The glutathione S-transferase of Pseudomonadota offers a binder a chemically mixed site. Arginines and lysine lie among hydrophobic side chains and exposed backbone groups, so a partner has to accommodate positive charge while covering nonpolar surface and satisfying hydrogen bonds.

The target sequence is: MPPALDLFGAQTGNCFRAAIALEEAGLAYTPSLVDLASGAHRGPAHLALNPRGRVPVLVVRHGADQNGADELVLTQSNAIALWADVQARGALLPRDSVARAIAVDRWLFVVTDIIILNGAAFRLQRAGLPKDARAPLEAEATGALADFEDLLGDRPWLGGETFTLADIAGYTIARHYQAALDWARLPRLRRWFEAAGGRPAVQRGLAAFG

The starting binder, a 65-residue miniprotein with three helices, is: MFDVYDLSEEDKAMIKEAVQLEDAILANGGKDAKPGYERRKELLRAIAKNNPDISFDQLVEFVIF

Predicted complex (target, then binder):
């Protein structure tokens, strides 16, 4: 019996990434809204799943007919996405070992050079630091995203010939930065962004908590 | 995306208070959080009213980060 998947989240970029990964992997899941406005993310039920009180959280439950329930809790959106790939037997990464290595290289570049820098700039802003203290991080993040203009070449997806974890991570952070990108200078990235956004599974993932 | 540095001084003070409320609630394990979240909602709704190009949800996301 396949496990029951409960995805706790809200309309945030990290939650979109997790939901898109489950949708693209073709995995059945139950999206459960965590009402951030009312503080449900800091409520005792949610803190029991994630002591940092953040979203998303994926809970994987095996039914009673699987000889004792094991519960897996994942709290990182990119870990949820990788788990979804494994469960879907490589639906989100190529099977060929060279192609897979390239897709993982591109995926982790998005995570380290774009998503993490964006998060760091956001934390500095939240801490009250002025724009000039944060600007280099934001410039590096948007510049790293823009570098995919050349890296794409004539290929359709960030990881190569197929839609992968690189595109899921990349699309959600590109959505966040879309007003900051000079799309007129980035025609390949623009084509990619529109193609990714046009995928039915991406659209379902964006709507999961709405 | 909005930037806190572009807010008025009054709105900066309000968002700083909202952040402090959020952090204090987490530090207290979420206990007795209802008055704090009611105050936070009040602050963020006022900021959103003053800044039509910033959604309430964007302010919530900023504060809880």
């Amino acid at each position: 019996m396949p496990p029951a998947l409960d995805l706790f989240g809200a309309q945030t970029g990290n939650c979109f990434r997790a939901a898109i990964a489950l949708e693209e992997a073709g995995l059945a899941y139950t999206p459960s809204l965590v009402d951030l406005a009312s503080g449900a993310h800091r409520g005792p039920a949610h803190l029991a799943l994630n002591p940092r009180g953040r979203v998303p959280v994926l809970v994987v439950r095996h039914g009673a007919d699987q000889n004792g329930a094991d519960e897996l809790v994942l709290t990182q959106s990119n870990a949820i996405a990788l788990w979804a790939d494994v469960q879907a037997r490589g639906a989100l990464l190529p099977r060929d070992s060279v192609a897979r290595a390239i897709a993982v290289d591109r995926w982790l570049f998005v995570v380290t050079d774009i998503i993490i820098l964006n998060g760091a700039a956001f934390r500095l802003q939240r801490a009250g630091l002025p724009k000039d203290a944060r600007a280099p991080l934001e410039a590096e993040a948007t510049g790293a995203l823009a570098d995919f203009e050349d890296l794409l070449g004539d290929r359709p997806w960030l990881g190569g010939e197929t839609f992968t974890l690189a595109d899921i991570a990349g699309y959600t952070i590109a959505r966040h930065y879309q007003a900051a990108l000079d799309w007129a200078r980035l025609p390949r990235l623009r084509r990619w962004f529109e193609a990714a956004g046009g995928r039915p599974a991406v659209q379902r993932g964006l709507a999961a908590f709405g | 995306m909005f930037d806190v540095y572009d807010l008025s001084e009054e709105d900066k003070a309000m968002i700083k208070e909202a952040v402090q409320l959020e952090d204090a609630i987490l530090a207290n394990g979420g206990k007795d959080a209802k008055p704090g979240y009611e105050r936070r909602k009040e602050l963020l709704r006022a900021i959103a009213k003053n800044n039509p190009d910033i959604s309430f949800d964007q302010l919530v996301e900023f504060v809880i980060f």

All structures and binding outcomes here are computer predictions, not measurements. Each design is built on the reference, the best design so far, and compared with it.

The first design mutates Y to H at position 5, in the binder's N-terminal loop, and the calculation has no preference. Y5 lies against target P130 and K131, while the smaller H5 reaches only K131. The tyrosine's contact with the proline appears dispensable, and the starting design remains the reference.

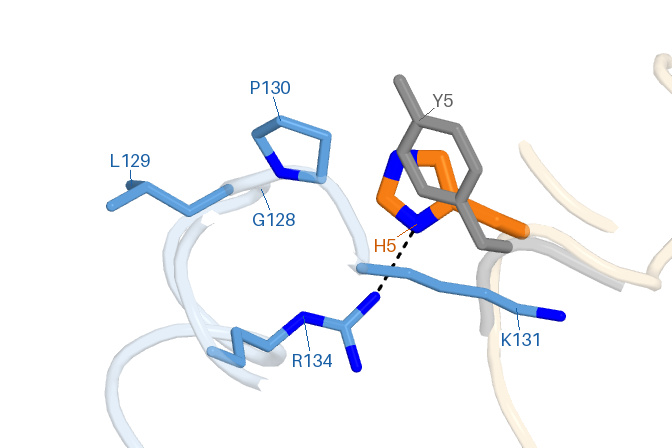
Y to H at position 5 beside target P130 and K131, with the old side chain in gray, the new one in orange and target residues in blue. Here and below, any dashes link polar atoms that lie close in one sampled model; some don't hold up in repeat predictions, and the text doesn't count them.

Changing R to F at position 40, in helix 2, is also neutral. R40 hydrogen-bonds to the backbone of target L36 and A37, which phenylalanine cannot do, and F40 only grazes A37. Binder Y37 gains a hydrogen bond to target H41 and binder V60 settles against target A37, possibly offsetting the loss. R40 stays.

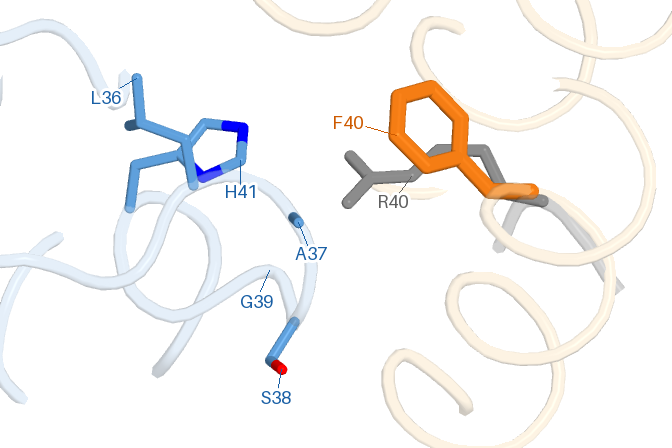
R to F at position 40, with target L36 and A37.

G to N at position 30, in the loop after helix 1, is favored by the calculation and becomes the reference. The local contacts do not explain why, since both residues merely brush target R42. Elsewhere, binder K41 gains a hydrogen bond to target S38, and binder D57 and V60 meet target Q11 and A37, while binder E22 loses its bond to target H41. The benefit may come from this resettling of the interface.

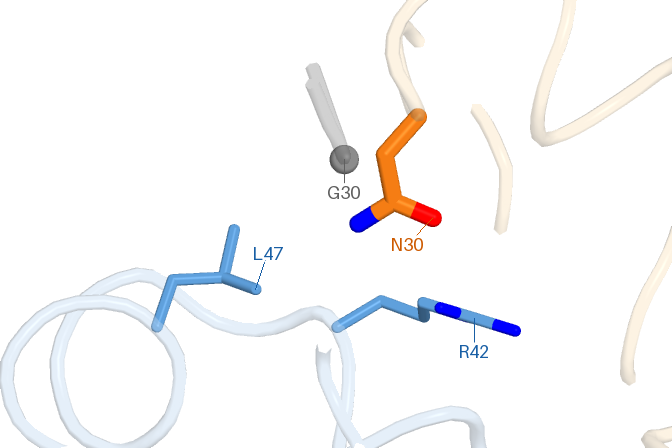
G to N at position 30, with target R42 and L47.

The calculation disfavors F to I at position 56, in helix 3. F56 rests on target A37, whereas I56 makes no lasting contact, and binder K41 loses its bond to target S38. The shorter, branched side chain probably cannot span the gap. New contacts from binder E22 and N30 do not rescue the design, so F56 is retained.

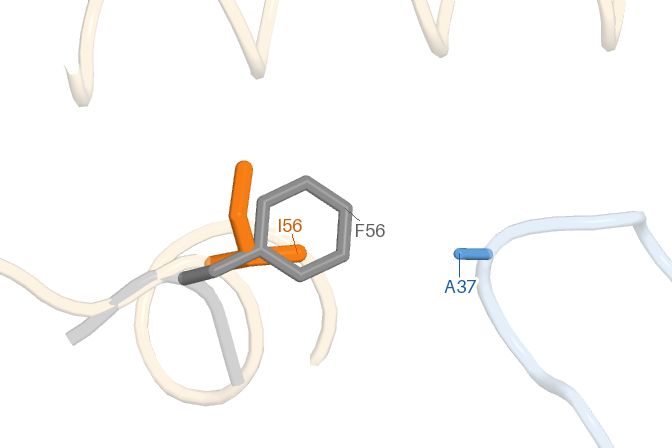
F to I at position 56, with target A37.

Two mutations together, Y to E at position 5 and F to Q at the C-terminal position 65, are favored. The tyrosine touches only target K131 in the reference, but E5 lies against both P130 and K131 and hydrogen-bonds to the K131 backbone. F65 covers target G119, F122 and R123, of which Q65 keeps just F122. An acid plausibly suits the basic patch around position 5, though the credit cannot be divided. Both mutations enter the reference.

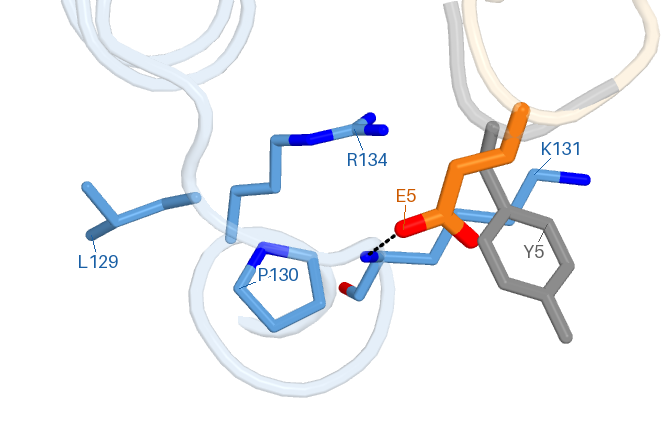
Y to E at position 5, with target P130, K131 and R134.

M to P at position 1 makes little difference to the calculation. Both residues sit against target H176 and Y177, suggesting that either nonpolar side chain can serve at the binder's N-terminus. The reference keeps M1.

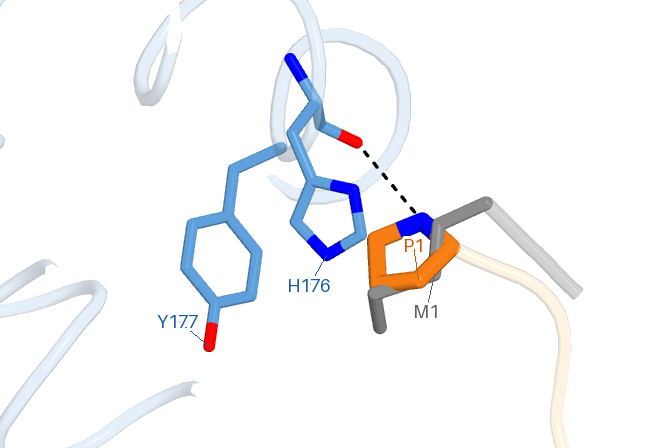
M to P at position 1, with target H176 and Y177.

With E to L at position 5, the design is disfavored and is set aside. Leucine preserves the packing on target P130 and K131 but lacks the hydrogen bond to the K131 backbone. Binder E61 also loses a bond to the backbone of target G13. The glutamate's polar end evidently offers something that packing alone does not.

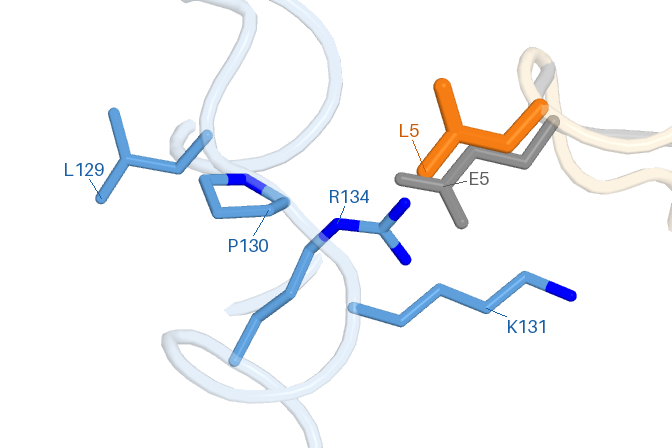
E to L at position 5, with target P130 and K131.

E to D at the same position comes out about even. The shorter D5 gives up target P130, but keeps the K131 backbone bond and adds a salt bridge to target R134. This supports the idea that the carboxylate matters more than the exact length. E5 stays in the reference.

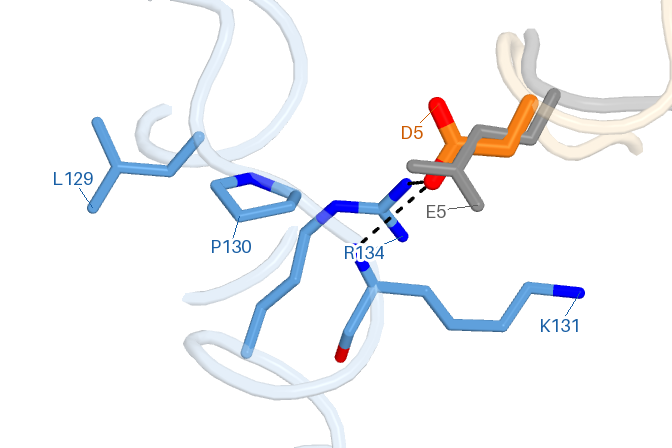
E to D at position 5, with target P130, K131 and R134.

The calculation is indifferent to V to Q at position 4 combined with E to V at position 61, in helix 3. Q4 retains valine's packing and backbone hydrogen bond with target Q125, and adds a bond to that residue's backbone. V61 loses glutamate's bond to the target G13 backbone and most of its contact with T12. Gain and loss may cancel, and neither mutation is kept.

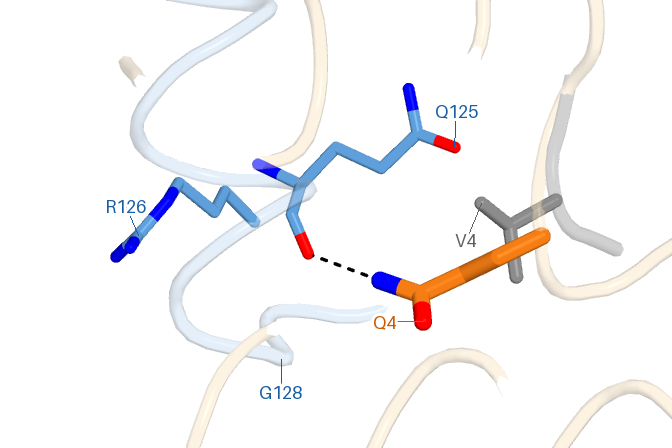
V to Q at position 4, with target Q125 and R126.

Pairing E to K at position 5 with E to L at position 22, in helix 1, is strongly disfavored. The model finds no reliable placement for the binder, so new contacts cannot be read. The pair removes the acid beside target K131 and the salt bridge from binder E22 to target R42. A lysine near target K131 and R134 may well be repelled, but either mutation could be responsible, and both are dropped.

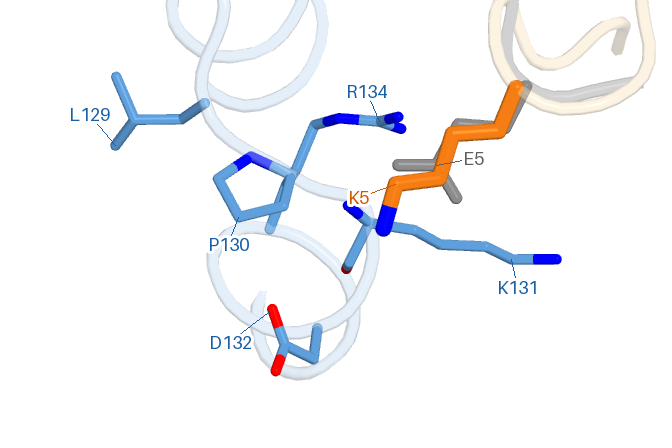
E to K at position 5, with target K131 and R134.

E to Y at position 22 is favored by the calculation. The salt bridge to target R42 gives way to a hydrogen bond between Y22 and target H41. That salt bridge is therefore not essential, and a long, rigid side chain with a polar tip may fit this spot better. This design becomes the reference.

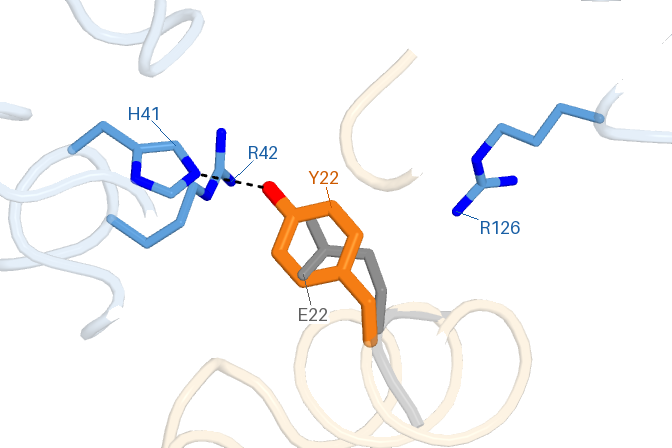
E to Y at position 22, with target H41 and R42.

V to D at position 60, in helix 3, is heavily disfavored. V60 packs against target L36 and A37, but D60 scarcely reaches A37 and the whole binder shifts. Binder Y22 moves onto those two residues, while binder N30 and R40 lose bonds to the backbone of target R42 and L36. A charge is probably too costly to bury against this nonpolar patch, and V60 remains.

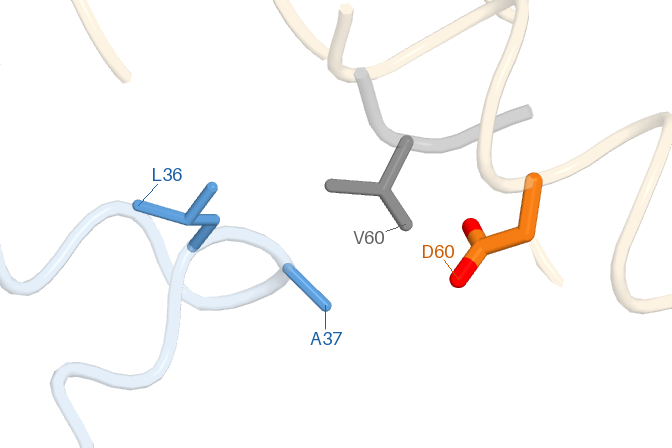
V to D at position 60, with target L36 and A37.

A design with V to R at position 4 and D to Y at position 57, in helix 3, is disfavored. R4 loses valine's hold on target Q125, and neighboring binder E5 comes away from target P130 and K131. Y57 still touches target Q11, but without aspartate's hydrogen bond. Either the loosened loop or the missing bond could account for the result, and the reference stands.

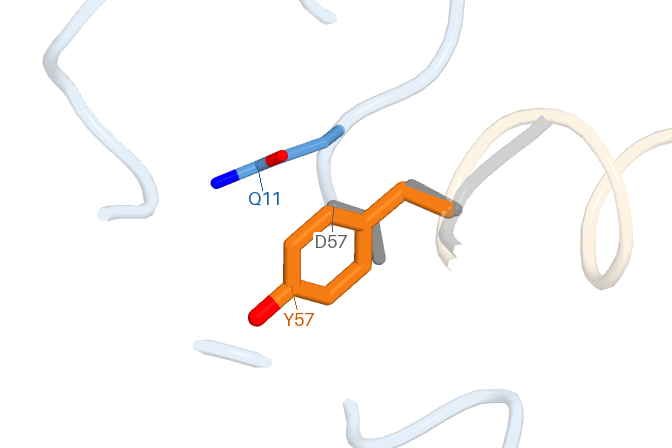
D to Y at position 57, with target Q11.

The calculation also disfavors Y to N at position 22 together with E to R at position 61. N22 loses tyrosine's bond to target H41, presumably being too short, and only skims target R126. R61 keeps glutamate's contact with target T12 and bonds to the Q11 backbone, though binder D57 no longer packs against Q11. The two effects cannot be separated, and neither mutation is carried forward.

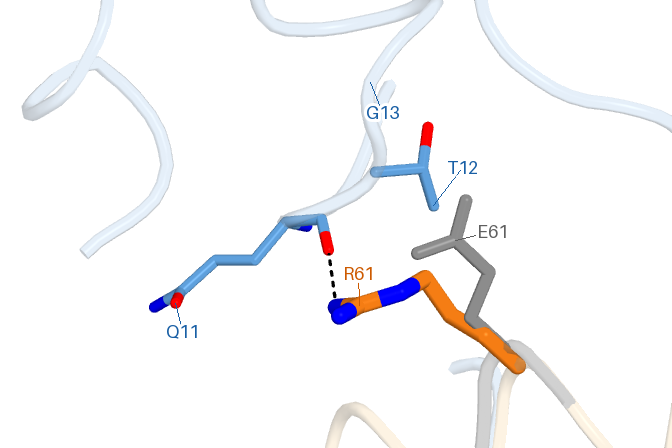
E to R at position 61, with target Q11 and T12.

V to Y at position 4 with D to G at position 23, in helix 1, is sharply disfavored. Y4 still lies on target Q125 but lacks valine's backbone hydrogen bond, and G23 forfeits the salt bridge to target R126. Glycine also tends to destabilize helices. Any of these may contribute, and the reference is unchanged.

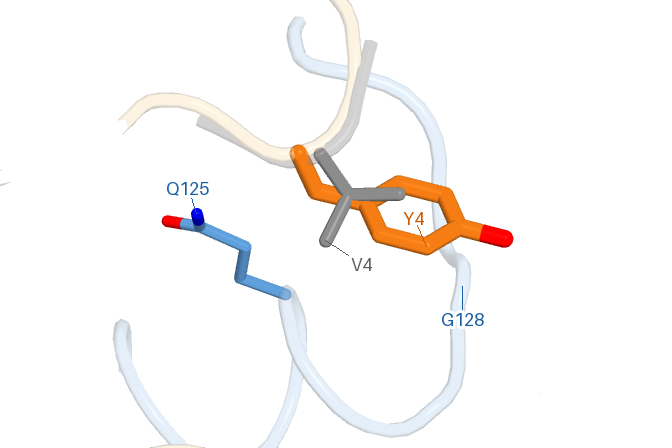
V to Y at position 4, with target Q125.

N to Q at position 30 alongside K to R at position 41, in helix 2, is disfavored. In the reference N30 hydrogen-bonds to the backbone of target R42, whereas the longer Q30 only packs on that residue. R41 stays against target A37 but trades lysine's bond to S38 for a salt bridge to D35. Conservative as both mutations look, the pair seems to upset bonds that depend on exact geometry, and it is not kept.

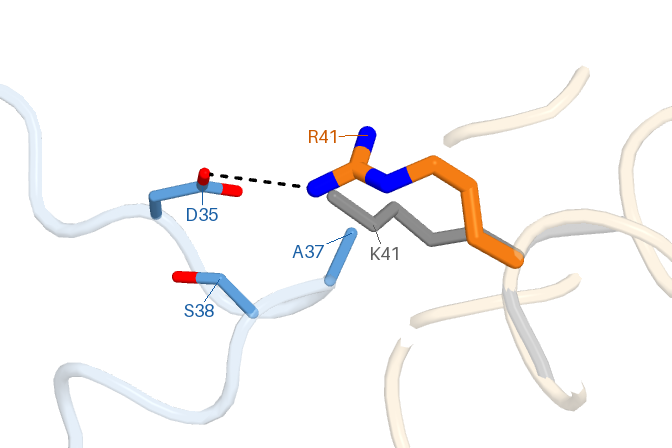
K to R at position 41, with target D35, A37 and S38.

The best design overall carries Y to E at position 5, E to Y at position 22, G to N at position 30 and F to Q at position 65. The calculation favors it by a wide margin over the start and models its interface with confidence.

Its sequence is: MFDVEDLSEEDKAMIKEAVQLYDAILANGNKDAKPGYERRKELLRAIAKNNPDISFDQLVEFVIQ

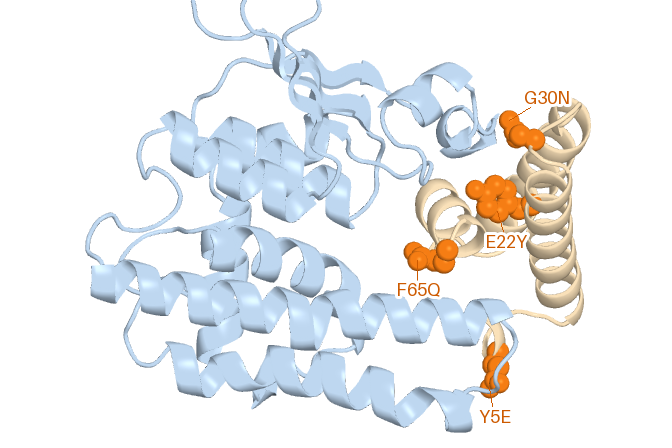
The whole final complex, with the target in pale blue, the binder in pale orange and side chains that differ from the start as orange spheres.

The predictions favor a binder that meets the target's L36 and A37 with nonpolar side chains, valine at position 60 and a large ring at 56. They favor an acid, E or D, at position 5 beside target K131 and R134, tyrosine at 22 reaching target H41, and asparagine at 30 near the target R42 backbone. Binder V4 on target Q125, D23 on target R126, K41 on target S38 and D57 on target Q11 also look worth keeping, although they are changed only in pairs. Positions 1 and 40 tolerate the substitutions tried. The clearest things to avoid are an acid at 60, a shorter side chain at 56 and leucine in place of the acid at 5. On weaker evidence, the predictions also argue against positive charge at 4 or 5 and glycine at 23.